The target is a bacterial protein containing a putative thioesterase domain. The site is a mostly helical surface, with a short stretch of strand and loop alongside.

Target sequence: MSTESQELEFLSWLQQKIPLLQHMGIQSLAFDRQKLSLRAALAENINDKGTGFGGSMSALGTLSGWALVTLALRQQLGDYDVVIRDSQMHYLAPATADLRCVVEMPAARQWQGFADRLKQKGRARIALQVQVYSAQVLVFSMDANYTALQKTI

Starting nanobody: QVQLQESGGGLVQPGGSLRLSCTASESLDSLVSMGWYRQISGKERELVARIFLALNITDYSDSVKGRFTITRDNTKNTVYLQMNSLKRGDTAVYYCNARVSESFKLKDIWGQGTQVTVSS

Here is the predicted structure of the unmutated complex.
């Protein structure tokens, strides 16, 4: 199964688990072990002025950070519960084109420490930065803290 | 599908040593983890040792810490379990395990099992 097919299957599964996402115009989700990219249509995420809705960008950004941590852990350690703990949003410019969320993996040392603590203690926190672009303009950024937790059976 | 080739078991006296080998049909870099579980007669399969390959984190059961060492050789797609100071309680069938992430779901691949017998 190709990487693109695996990403589409994951996105389809995710939209069934979180029904709101079906209404957010999500077009694609890609993860290459270093960077997660999520694309969404502007048309389904407009405010009363026809530009990008801040609430949509916050939700898509939160989802994007969640997906990066979840998928990276599945490729490196296992399946964990991931929840957002807190975030701070920065609304930087009007979004006038489709939305592209980008989340890069944290620095290797920071990620290694997170993974070691998660394996040893069953829970750990990791900070991420999410950027949302509309065309080539940075329109939104988010500093977010996520918690990963060992699943209870 | 990844396939696993095991070798290295046998009969050994208490205090002796054995080395188990497990070779994957794919690069170790494509796997989440590799390692061994064992099944002592009449008991459920239990973790012995594993290595998480991207992070180089090792995980040992308490009963083998300090006596067993798991290592890897990427050029041979092989992991090794060095078993020292063997005890009668280590007698078991040892199963190589590889875990892969397929369609973002975790899947376990198992070897056929290798008998280790510690007898005096």
């Amino acid at each position: 199964m190709s990487t693109e097919s695996q990403e589409l299957e994951f996105l389809s599964w995710l939209q069934q688990k979180i029904p709101l996402l079906q209404h957010m115009g999500i077009q694609s989700l890609a993860f290459d072990r270093q960077k997660l990219s999520l694309r969404a249509a502007l048309a389904e995420n407009i405010n009363d002025k026809g530009t990008g809705f801040g609430g949509s960008m916050s939700a898509l950004g939160t989802l994007s950070g969640w997906a990066l941590v979840t998928l990276a852990l599945r490729q490196q350690l296992g399946d964990y519960d991931v929840v957002i703990r807190d975030s701070q949003m920065h609304y930087l410019a009007p979004a006038t084109a489709d939305l592209r969320c980008v989340v890069e993996m944290p620095a290797a040392r920071q990620w290694q420490g997170f993974a070691d603590r998660l394996k040893q203690k069953g829970r750990a926190r990791i900070a991420l930065q999410v950027q949302v672009y509309s065309a080539q303009v940075l329109v939104f950024s988010m500093d977010a803290n996520y918690t990963a937790l060992q699943k209870t059976i | 599908q990844v396939q696993l080739q095991e070798s290295g078991g046998g009969l050994v006296q208490p205090g002796g040593s054995l080395r188990l080998s497990c070779t994957a049909s794919e690069s170790l870099d494509s796997l989440v983890s590799m390692g061994w579980y064992r099944q002592i007669s009449g008991k459920e399969r239990e973790l012995v040792a594993r290595i998480f390959l991207a992070l180089n984190i090792t995980d040992y059961s308490d009963s083998v810490k300090g006596r067993f060492t798991i290592t890897r050789d990427n050029t041979k797609n092989t992991v090794y379990l060095q078993m020292n100071s063997l005890k009668r309680g280590d007698t078991a069938v040892y199963y190589c395990n590889a875990r892969v992430s397929e369609s973002f779901k975790l899947k376990d691949i198992w070897g056929q099992g290798t008998q280790v017998t510690v007898s005096s």

Residues are numbered sequentially along each chain, without an antibody scheme, and every change is to the nanobody. All structures and binding outcomes here come from computer prediction, and none was measured at the bench.

What happens with threonine in place of Val32 and leucine in place of Phe104? Val32, in CDR1, rests on the target's Gln75, Gln76 and Leu77, while Phe104, in CDR3, meets its Phe10 and Arg74. Predicted binding is far weaker. No reliable pose emerges, so contacts cannot explain the loss.

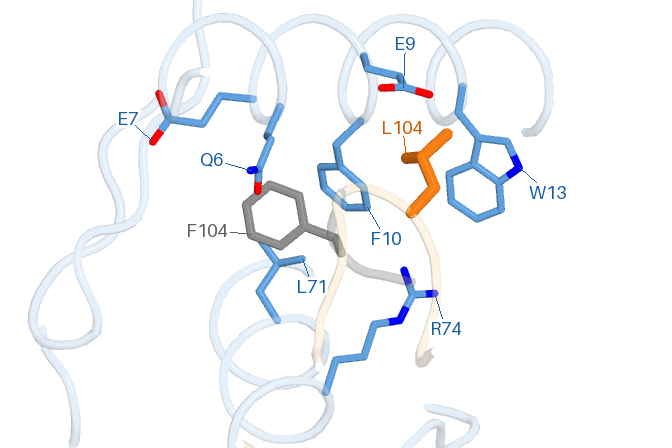
Leucine (orange) in place of Phe104 (gray), overlaid on the earlier pose, with target residues including Phe10 and Leu71 in blue. The close-ups each come from a single predicted structure, whose polar contacts are dashed; a bond that most other predictions lack is treated as absent in the text.

How about glycine in place of Ser101, which touches the target's Gln75, and valine in place of Phe104? The calculation strongly disfavors this pair and finds no convincing placement. A looser CDR3 or the missing ring could be responsible.

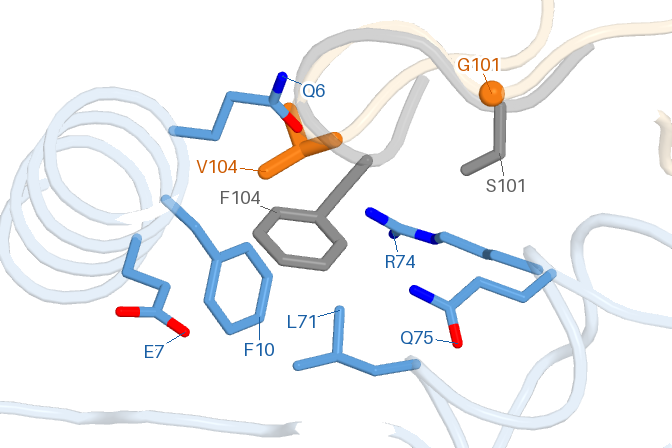
Glycine in place of Ser101 and valine in place of Phe104, overlaid on the earlier pose near target Phe10 and Gln75.

What comes of asparagine in place of Val32 and phenylalanine in place of Leu55? Both old residues touch the target's Gln76 and Leu77, and Leu55, in CDR2, also reaches its Gln112. The variant is predicted to weaken binding sharply. Its pose is uncertain, though added polarity or bulk may fit poorly beside the target's leucine.

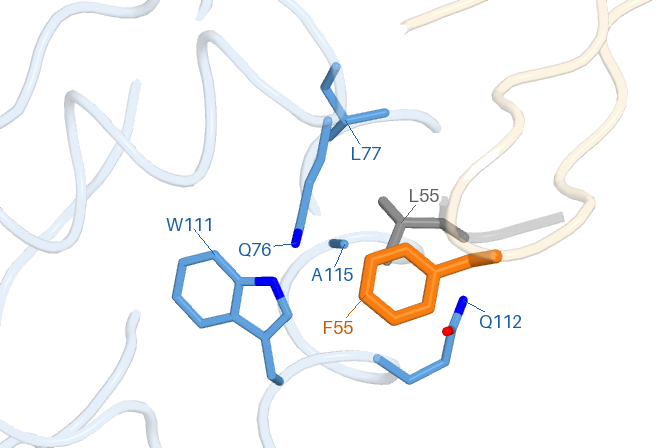
Phenylalanine in place of Leu55, overlaid on the earlier pose near target Leu77 and Gln112.

What about phenylalanine in place of Ser101 and threonine in place of Ser103? The first serine lies against the target's Gln75, and the second only grazes its Met1, Gln6 and Glu9. Predicted binding is much stronger, and this becomes the working design.

Phe101 covers the target's Arg74 and Gln75, while Thr103 settles against its Met1 and Gln6, with a backbone hydrogen bond to the latter. The binder's Lys105 also gains a salt bridge to target Glu9. The ring plausibly buries more surface than serine could, though the two changes cannot be credited separately.

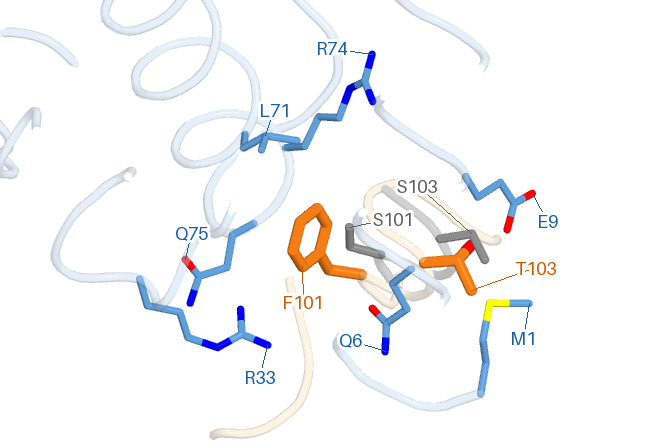
Phenylalanine in place of Ser101 and threonine in place of Ser103, near target Gln6, Arg74 and Gln75.

How does CDR3 respond to phenylalanine in place of Lys105 and serine in place of Leu106? The lysine holds that salt bridge, and the leucine touches the target's Gly78. The variant outperforms the working design in silico and replaces it.

Phe105 lies against the target's Gln6, Glu9 and Phe10, while Ser106 has no lasting contact. Broad packing may be worth more here than a charge pair competing with water.

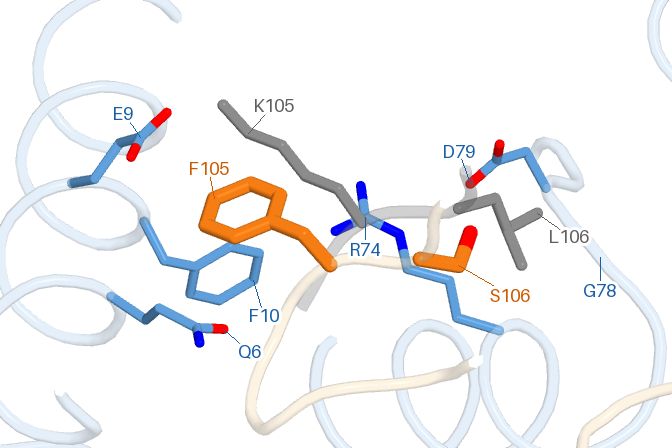
Phenylalanine in place of Lys105 and serine in place of Leu106, near target Glu9, Phe10 and Gly78.

What follows from arginine in place of Asp59 and valine in place of Phe101? Asp59, in CDR2, forms a salt bridge with the target's Lys119, and Phe101 now touches its Phe31, Arg74 and Gln75. The pair is predicted to be highly deleterious. With no dependable pose, charge repulsion and lost ring packing are only possible causes.

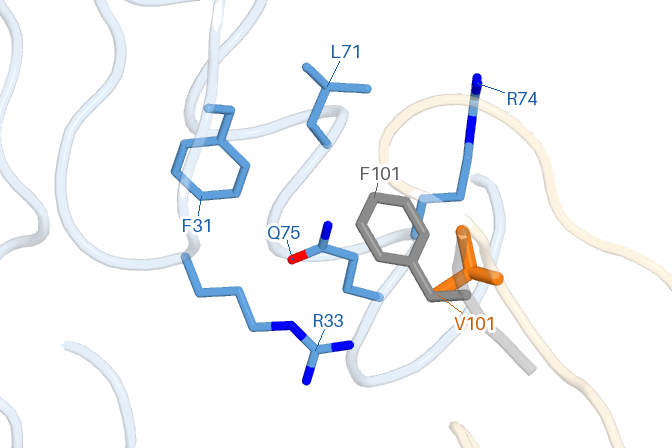
Valine in place of Phe101, near target Phe31, Arg74 and Gln75.

How does CDR2 fare with histidine in place of Phe52 and glutamine in place of Ile57? Phe52 contacts the target's Leu77 and Lys119, and Ile57 its Ala115, Asp116 and Lys119. Predicted binding is much weaker, and the nanobody cannot be placed with confidence. Polar replacements may be poor partners for leucine, alanine and lysine's hydrocarbon stem.

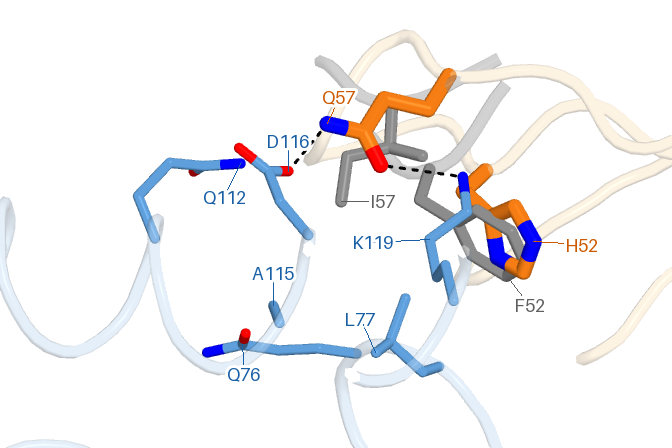
Histidine in place of Phe52 and glutamine in place of Ile57, near target Leu77, Ala115 and Lys119.

What about threonine in place of Val32 with leucine in place of Phe101? The valine spans the target's Gln75 to Leu77, and the ring covers its Phe31, Arg74 and Gln75. This variant underperforms in silico.

Thr32 hydrogen-bonds to the backbone of target Gln75 but leaves Leu77. Leu101 touches the target's Arg33 and Gln75, giving up Phe31 and Arg74. The new bond apparently fails to repay the lost packing.

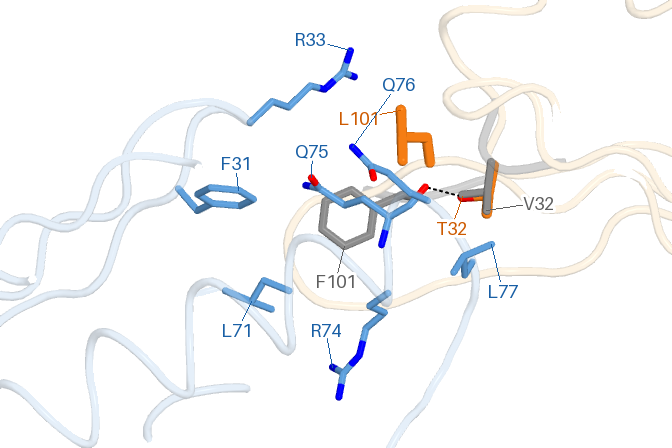
Threonine in place of Val32 and leucine in place of Phe101, near target Phe31, Gln75 and Leu77.

What is the effect of histidine in place of both Ala54 and Phe104? Ala54, in CDR2, touches the target's Gln76, while Phe104 now sits among its Gln6, Glu7, Phe10, Leu29 and Leu71. The variant is heavily disfavored by the calculation.

His54 adds a hydrogen bond to target Gln76, but His104 keeps only Phe10 and Leu71 as packing partners, and neighboring CDR3 contacts disappear. A smaller, more polar ring probably suits this largely hydrophobic pocket less well.

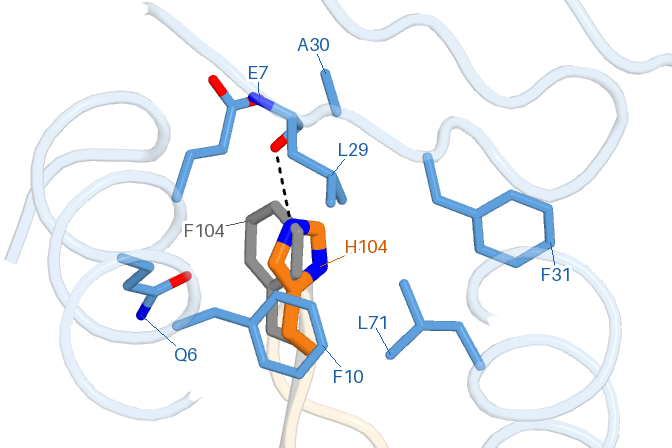
Histidine in place of Phe104, among target Phe10, Leu29 and Leu71.

What happens with serine in place of Thr103 and tyrosine in place of Phe105? The threonine hydrogen-bonds to the target's Thr3 and Gln6, and the ring rests on its Gln6, Glu9 and Phe10. The pair is predicted to strengthen binding, and both changes enter the working design.

Ser103 keeps the threonine's contacts. Tyr105 retains the ring's partners, reaches target Arg74, and adds hydrogen bonds to target Gln6 and the backbone of Phe10. Its hydroxyl is a plausible contributor, although no variant isolates it.

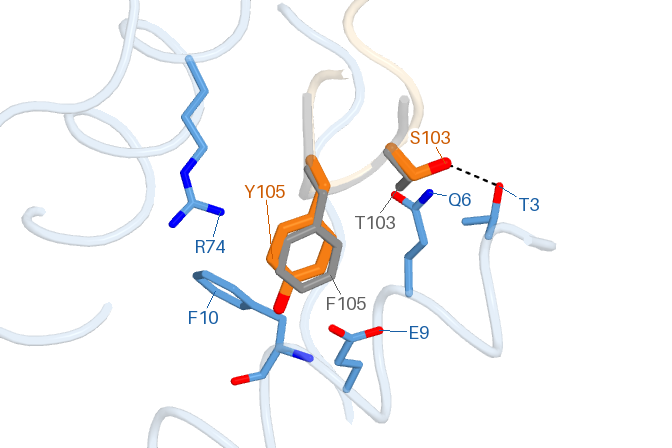
Serine in place of Thr103 and tyrosine in place of Phe105, near target Thr3, Gln6 and Phe10.

How about arginine in place of Leu55 and proline in place of Phe101? Leu55 nestles among the target's Gln76, Leu77, Gln112 and Ala115, and Phe101 now supplements its packing with a backbone hydrogen bond to target Arg33. Predicted binding is far weaker, with no trustworthy pose. Burying a charge or constraining the loop could each be costly.

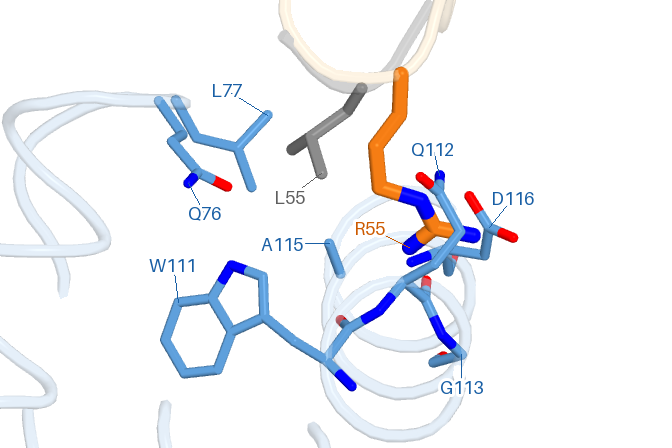
Arginine in place of Leu55, overlaid on the earlier pose near target Leu77, Gln112 and Ala115.

What comes of asparagine in place of Phe101 and tryptophan in place of Tyr105? Both old rings touch the target's Arg74, with the first also against its Phe31 and the second its Phe10. The variant underperforms badly in silico.

Asn101 retains only target Gln75. Trp105 reaches target Trp13 but loses the tyrosine's hydrogen bonds, and the binder's Glu102 and Ser106 lose theirs too. The larger ring seemingly cannot offset these losses.

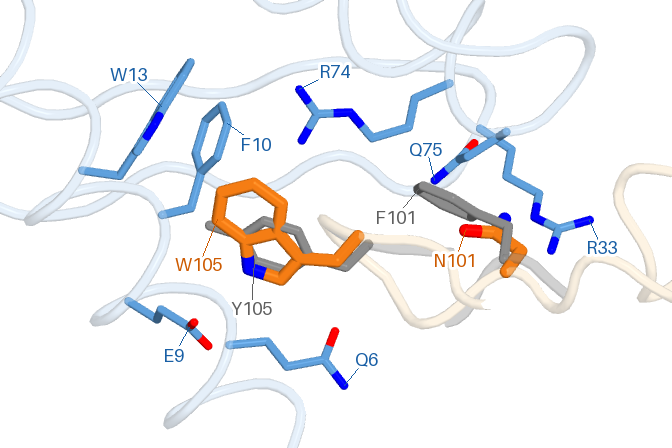
Asparagine in place of Phe101 and tryptophan in place of Tyr105, near target Trp13, Arg74 and Gln75.

What follows from leucine in place of Phe52 and serine in place of Leu55, two residues that share the target's Leu77? The changes are predicted to be strongly deleterious. No clear pose results, but shrinking both side chains may leave this patch poorly covered.

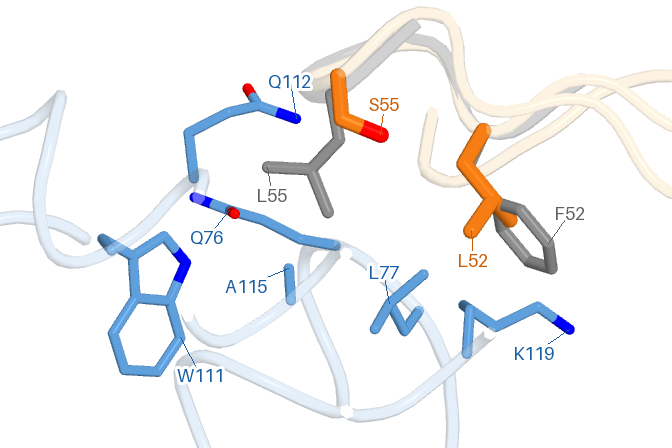
Leucine in place of Phe52 and serine in place of Leu55, overlaid on the earlier pose near target Leu77 and Lys119.

And leucine in place of Phe52 with glutamate in place of Asp59? Both old residues engage the target's Lys119, one by packing and one by charge. Predicted binding is much weaker.

The replacements keep their partners, yet the binder's Val32, Leu55 and Ile57 lose touch with target Leu77, Gln76 and Ala115, respectively. This suggests that even conservative changes can shift how neighboring residues sit.

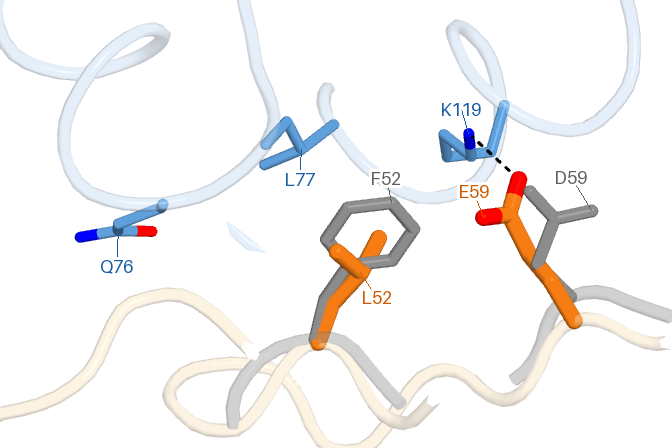
Leucine in place of Phe52 and glutamate in place of Asp59, near target Leu77 and Lys119.

What about glutamine in place of Phe101 and tryptophan in place of Ser106? The ring lies on the target's Phe31, Arg74 and Gln75, and the serine now hydrogen-bonds to that arginine's backbone. The calculation strongly disfavors the variant. Its placement is unresolved, so lost packing and crowding remain guesses.

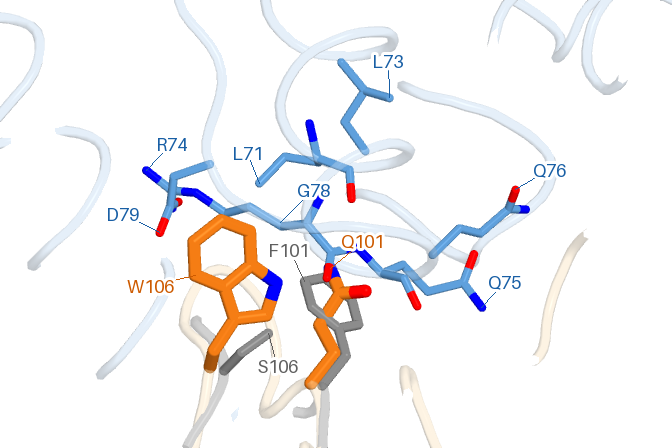
Glutamine in place of Phe101 and tryptophan in place of Ser106, overlaid on the earlier pose near target Arg74, Gln75 and Gly78.

The best design overall has phenylalanine in place of Ser101, tyrosine in place of Lys105 and serine in place of Leu106. Its predicted binding is far stronger than the starting nanobody's, and its interface is modelled with confidence.

Final sequence: QVQLQESGGGLVQPGGSLRLSCTASESLDSLVSMGWYRQISGKERELVARIFLALNITDYSDSVKGRFTITRDNTKNTVYLQMNSLKRGDTAVYYCNARVFESFYSKDIWGQGTQVTVSS

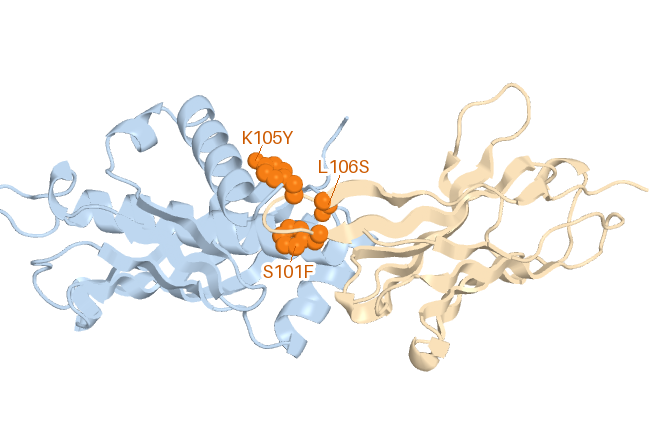
The final complex, with the target pale blue, the binder pale orange and side chains that differ from the start as orange spheres.

For this target, the predictions favor an aromatic CDR3: Phe101 over the target's Phe31, Arg74 and Gln75, Phe104 among its Phe10, Leu29 and Leu71, and Tyr105 packing and hydrogen-bonding near its Gln6 and Phe10. Small polar residues fit at binder positions 103 and 106. In the other loops, they favor keeping hydrophobic Val32, Phe52, Leu55 and Ile57 around the target's Leu77 and Ala115, with Asp59 opposite its Lys119.

Because the changes came in pairs, advice on any single position is tentative. Still, the predictions argue against removing the phenylalanines, making the hydrophobic positions polar, or facing the target's Lys119 with another positive charge.